# Fitting a nanobody to a TrmB domain protein

The surface covered by this nanobody was a stretch of helices and loops on an archaeal protein containing the N-terminal domain of the transcription regulator TrmB. It combined a leucine-rich hydrophobic patch, an acidic loop and several basic side chains. Nothing was measured at the bench: all structures and effects on binding were computed.

Target sequence: MANPFSKNLCSPNQIEGIDLNQLVSGVLTLNELETSILFLLFDENLSALELSKLTRKHRSTIQKALSTLMGKGLIIRRKKGLKRGYHYTYASIPKGKVKEIMIRYIDEQTKCLVERIGEEL

Starting nanobody: QVQLQESGGGLVQPGGSLRLSCAASGRISSNYYTSWFRQAPGKEREFVAVASGSRSYVFYADSVQGRFTVSRDDAKNTVYLQMNSLKPEDTAVYYCAILLRKDKDDSDLYWGQGTQVTVSA

Predicted complex (target, then binder):
């Protein structure tokens, strides 16, 4: 049973850098792998092969996670030229943009909750 | 060229702590990623943690979040996994891996041989 008041969403201890992984994954609605990939891409561009090596997930699993992240506008794909063909590397969008997306999602959820409280009480 | 040596494993009681070390021999750049994995008897190797090259971001598996901490000492070319509040379920061989980014798109993955952690009353 979900207790509607058991969540402590605004506790300073919960917010102040303790569970950044949970904050990012919860706000952006990402699973564990997707969140880990986003964190890795904050620092540098990485290929699907490098991500597969770092996480020990099959390349197909990595590609699905990358597709989800791209579909949410959180990462971009860059084509790298080779003698024959090419391969892709991935980068996070600027961290400031990620922050803007997260804040906007929080604002929208807050408005929804406030409206619901006003209607149901 | 680069060899990894894990150490710090052993037998510990539930609730206890261990610090695993992963020391790299040879010359490595400051730009490397680290991953920790573990493998319990009869199970597949599972992800524990991954840290970005800048160490600004570390992502942990849900099962260890809040109990395990990754750190590193660049002067010693050593990565650490601090494991607190250990549970019998943490019993496994722990492996470290380091992904070195060489030139542009050239990267190599190195593995340690593993160190046994046993959590038993």

Numbering runs sequentially along each chain, without an antibody scheme. Residues belong to the binder unless labelled as the target's.

At the start, Y33 in CDR1 lay on target L40, L46 and L54. In CDR2, S52 and S54 hydrogen-bonded to target D43, while Y57 and F59 covered target F39. CDR3 gathered around target E50. Each mutant was built on the best design so far, the incumbent, and compared with it.

## 1. S52N/L99F

Owing to S52N/L99F, the complex was predicted to weaken. S52 had hydrogen-bonded to target D43, and L99 in CDR3 had rested against target E50 and L54. The mutant could not be placed reliably on the target. Either larger side chain may have crowded its site, but neither was tested alone. The starting design remained the incumbent.

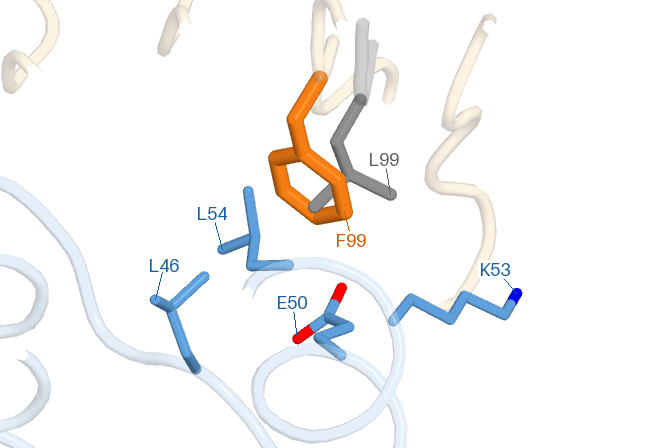
L99F beside target L46, E50, K53 and L54, with the old side chain gray, the new one orange and target residues blue. Only one of the repeated predictions is pictured each time, with dashes for its possible hydrogen bonds; a bond that most other predictions lack is treated as absent in the text.

## 2. N31R

For the N31R mutant, expected binding was on par with the incumbent's. N31 in CDR1 had hydrogen-bonded to target E44, whereas arginine only grazed it despite their opposite charges. That hydrogen bond appeared dispensable, and the swap was not kept.

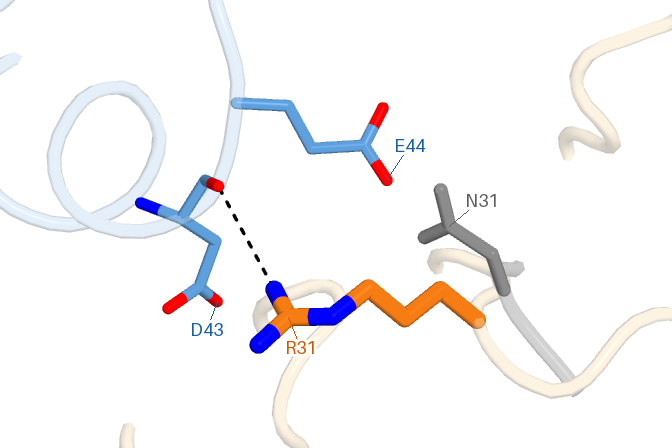
N31R beside target D43 and E44.

## 3. S107Y

S107Y on this target was a probable impairment, and a large one. S107 in CDR3 had sat against target E50 and hydrogen-bonded to it. With tyrosine, no trustworthy bound arrangement emerged, perhaps because the ring needed more room than the site offered. Serine stayed.

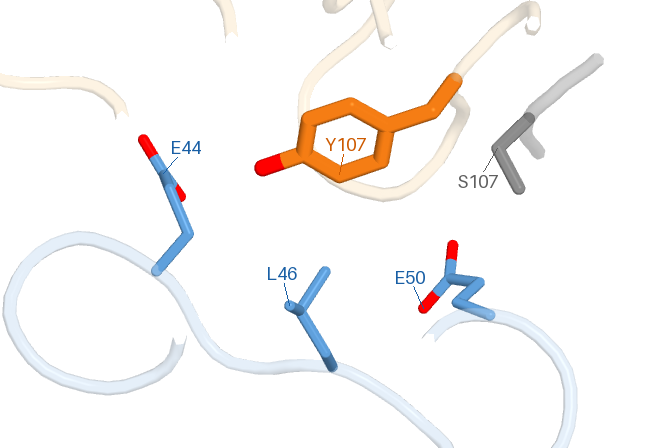
S107Y beside target E44, L46 and E50.

## 4. S107G

The modelled grip of the S107G mutant on the target tightened. Glycine gave up the serine hydroxyl, but its backbone hydrogen-bonded to target E50 and K53. Nearby, target K80 traded a salt bridge with D105 for a hydrogen bond to the backbone of D103. Together with the tyrosine result, this suggested that a close backbone approach suited position 107 better than a side chain did. The mutant became the incumbent.

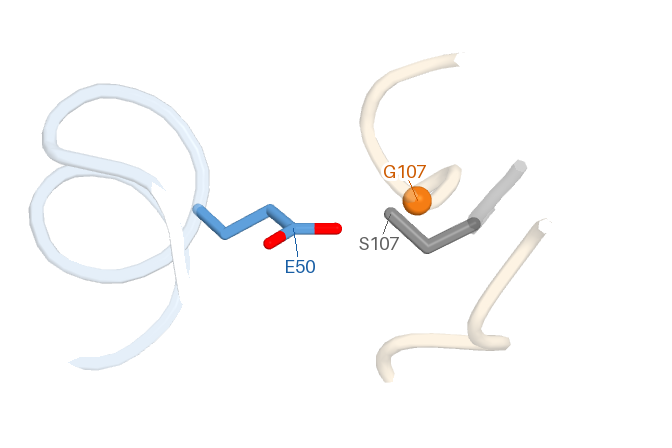
S107G beside target E50.

## 5. S54N

With S54N, the complex was predicted to hold as before. S54 had hydrogen-bonded to target D43, and asparagine found no lasting contact. The neighbouring S52 may have been enough to engage that carboxylate. The incumbent was unchanged.

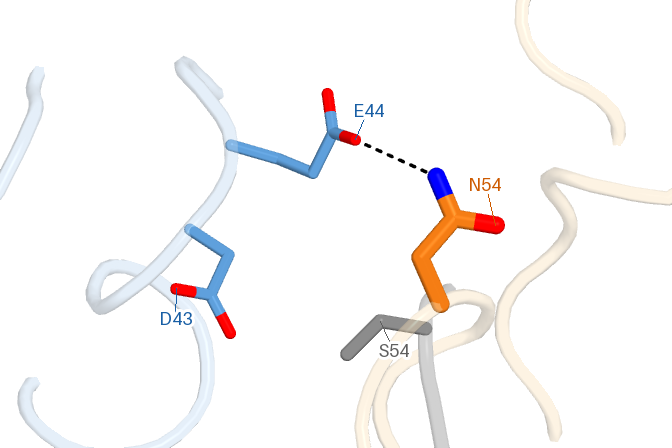
S54N beside target D43 and E44.

## 6. N31S/K102D

For N31S/K102D, predicted binding matched the incumbent's. N31 had brushed target E44, and the backbone of K102 in CDR3 had hydrogen-bonded to target K80. Neither replacement touched the target consistently. A new salt bridge from D108 to target K53 may have offset the losses. Neither swap was retained.

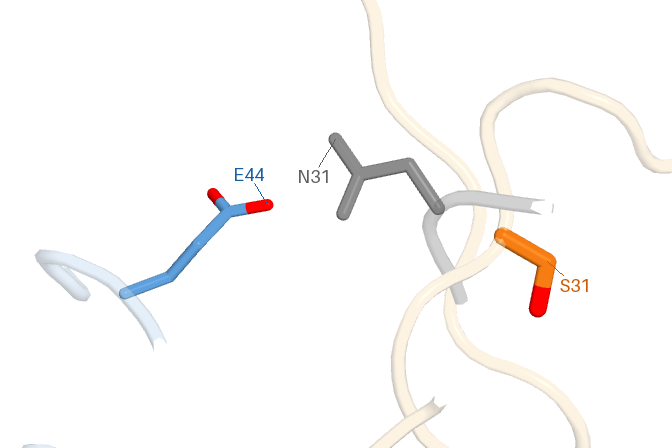
N31S beside target E44.

## 7. D103E

D103E was a probable wash. This CDR3 position hydrogen-bonded to target K80 through its backbone both before and after, so lengthening the acidic side chain presumably mattered little. Aspartate stayed.

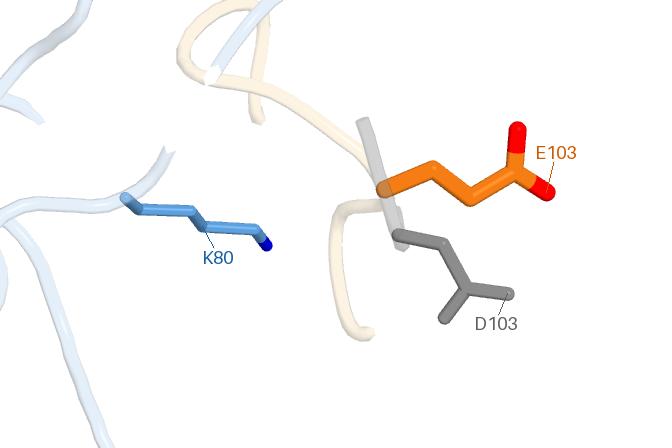
D103E beside target K80.

## 8. R101P

The computed grip of the R101P mutant tightened. R101 in CDR3 had formed salt bridges with target E44 and E50, hydrogen-bonded to the backbone of target N45 and leaned on target L46, but it had also sat near the positive charge of target K80. Proline simply rested against target E44. The framework contacts shifted too: F47 replaced F37 against target T55, and R45 gained a backbone hydrogen bond to target R56.

A stiffer loop may have outweighed the lost salt bridges, which often contribute little when exposed to water. R101P joined S107G in the incumbent.

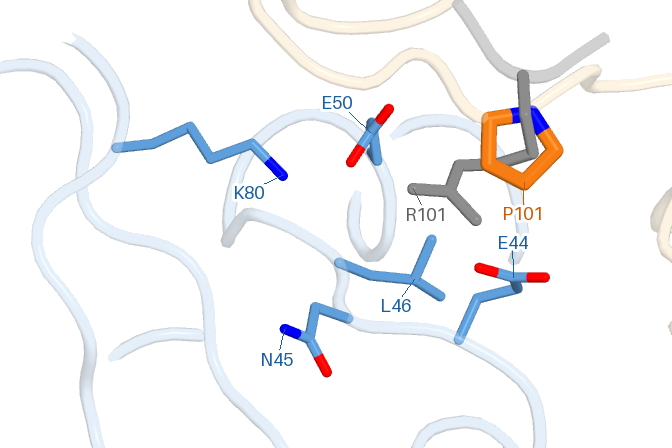
R101P beside target E44, N45, L46, E50 and K80.

## 9. P101K

Owing to P101K, the modelled complex weakened. Lysine left proline's contact with target E44 and recovered much of what arginine had done: a salt bridge with target E50, a hydrogen bond to the backbone of target N45 and contact with target L46. Both long, positive residues had now fared worse than proline, supporting the inference that loop shape mattered more here than charge pairing. Proline stayed.

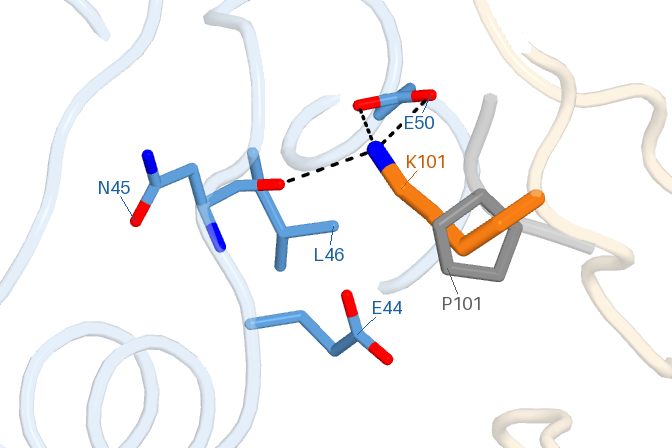
P101K beside target E44, N45, L46 and E50.

## 10. F59T

For the F59T mutant, binding was expected to be weaker than the incumbent's. The F59 ring in CDR2 had covered target N21, S36 and F39. Threonine still touched target S36 and hydrogen-bonded to target N21, but no longer reached target F39. The polar bond apparently did not repay the loss of hydrophobic bulk, and the swap was dropped.

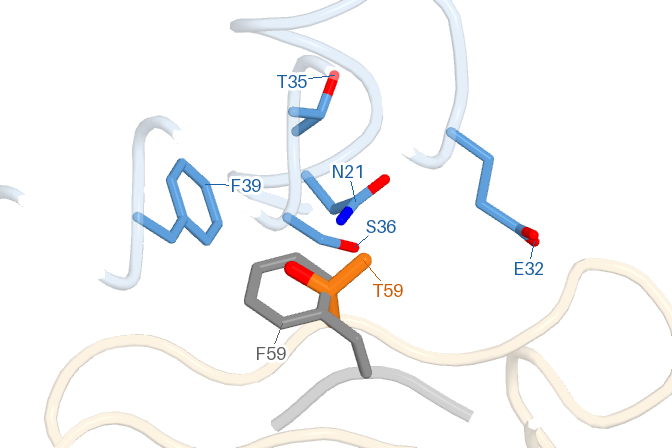
F59T beside target N21, E32, T35, S36 and F39.

## 11. P101K/D106M

P101K/D106M on the target was a probable impairment. Lysine made the same contacts as when tried alone. D106 in CDR3 had hydrogen-bonded to target S47 while lying against the like-charged target E50; methionine instead lay along target L49, E50 and H87. Since P101K was already unfavourable, this showed only that D106M did not rescue it. Both swaps were discarded.

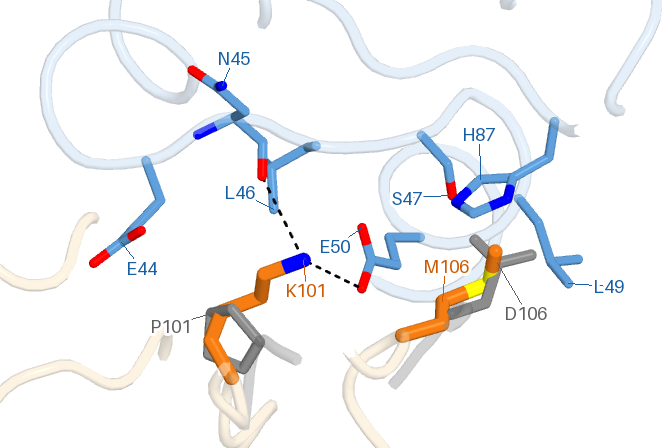
P101K/D106M among target residues including S47, L49, E50 and H87.

## 12. N31R

The predicted grip of the N31R mutant, now built on S107G/R101P, neither tightened nor loosened. This time arginine replaced asparagine's hydrogen bond to target E44 with a salt bridge. Even a formed charge pair brought no evident benefit, so asparagine stayed.

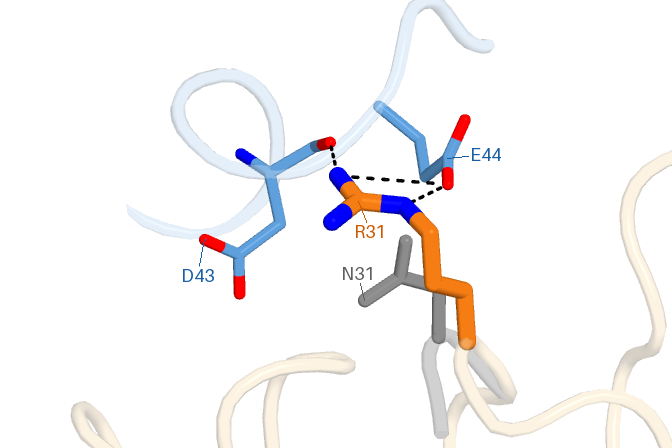
N31R beside target D43 and E44.

## 13. D105E

With D105E, the computed complex held much as before. D105 in CDR3 had only skimmed target E50, and the longer glutamate skimmed target E50 and K80. Such marginal contact probably left little to gain or lose. The incumbent stood.

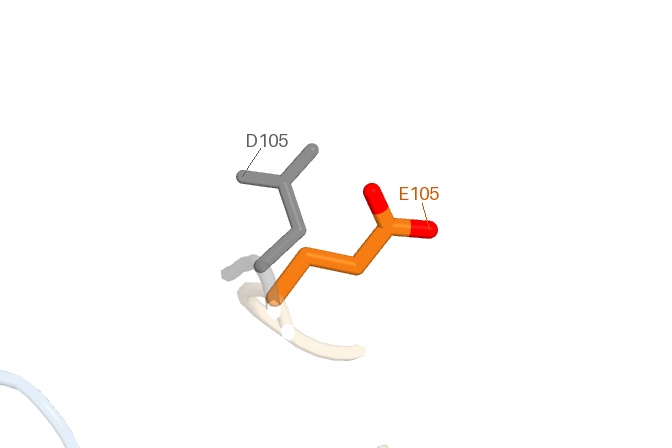
D105E, with no target residue near enough to be drawn.

## 14. F59M

For F59M, expected binding was level with the incumbent's. Of the ring's partners, target N21, S36 and F39, methionine kept only the serine. Meanwhile Y57 gained contacts with target S36 and L40 and lost its hydrogen bond to target K95. Methionine's hydrophobic bulk, helped by this adjustment, may explain why it was tolerated where threonine was not. Phenylalanine was retained.

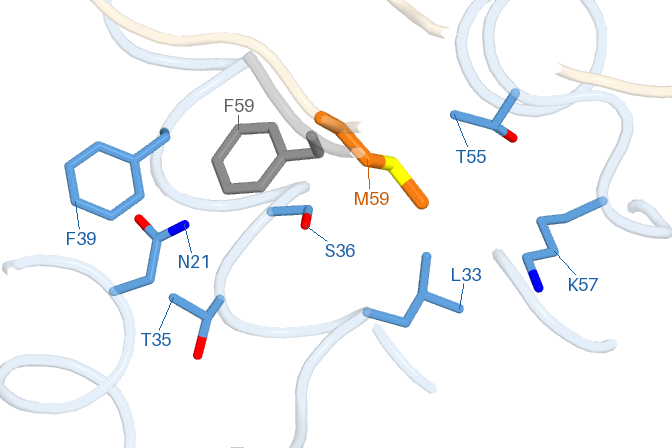
F59M among target residues including N21, T35, S36 and F39.

## 15. G53P/K104Y

G53P/K104Y was a probable improvement. In CDR2, G53 had hardly reached target D43, whereas proline settled against it. In CDR3, K104 had grazed target K80, and tyrosine made similarly faint contact with target G81 and L82. Proline may have steadied its loop, and removing lysine may have eased repulsion from target K80, but the contributions could not be separated. Both swaps entered the incumbent.

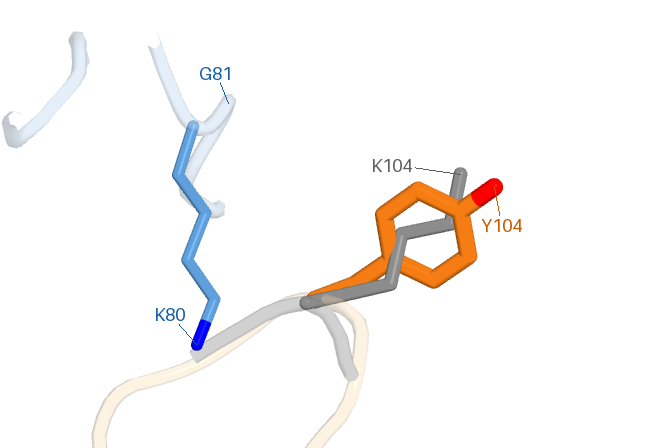
K104Y beside target K80 and G81.

## 16. S56R

The modelled grip of the S56R mutant tightened. Binder S56 in CDR2 had lightly touched target K95, and arginine placed a like charge near that lysine, which would ordinarily be unfavourable. Its neighbour Y57 gained contact with target D43, so the benefit may have been indirect; arginine's own contacts did not explain it. The swap was kept.

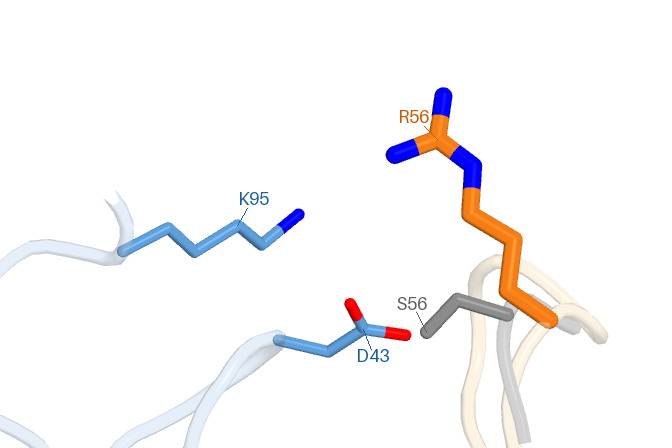
S56R beside target D43 and K95.

## What this target wants from a binder

The best design carried G53P/S56R/R101P/K104Y/S107G. It was predicted to bind far better than the start, with a confidently modelled interface.

Final nanobody: QVQLQESGGGLVQPGGSLRLSCAASGRISSNYYTSWFRQAPGKEREFVAVASPSRRYVFYADSVQGRFTVSRDDAKNTVYLQMNSLKPEDTAVYYCAILLPKDYDDGDLYWGQGTQVTVSA

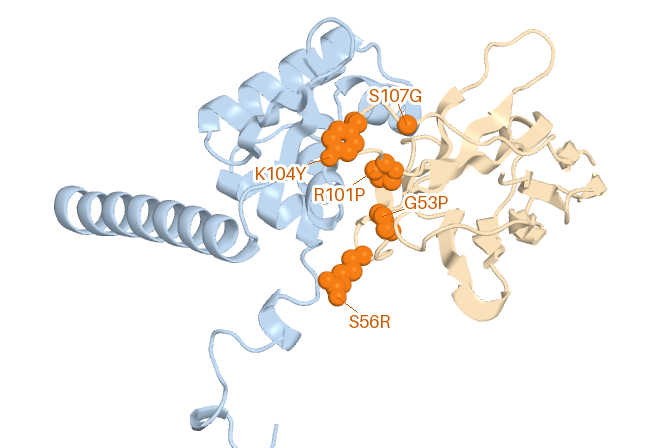
The final complex, with the target pale blue, the binder pale orange and side chains that differ from the start as orange spheres.

The predictions favoured a hydrophobic core with polar anchors around it. Y33, V50 and L99 together covered target L40, L46 and L54, while Y57 and F59 covered target F39. Position 59 suited a large nonpolar side chain, either phenylalanine or methionine. S52 and S54 engaged target D43, D106 hydrogen-bonded to target S47 and H87, and D108 paired with target K53, although most of these positions were never varied alone.

In the loops, the predictions favoured glycine at 107, with its backbone against target E50 and K53, and proline at 101. They also favoured P53 and Y104 as a pair, and arginine at binder position 56. They argued against tyrosine at 107, threonine at 59, long positive side chains at 101 and the S52N/L99F combination. Salt bridges to the target's acidic residues were a poor guide, bringing no predicted gain at 31 and losing out to proline at 101.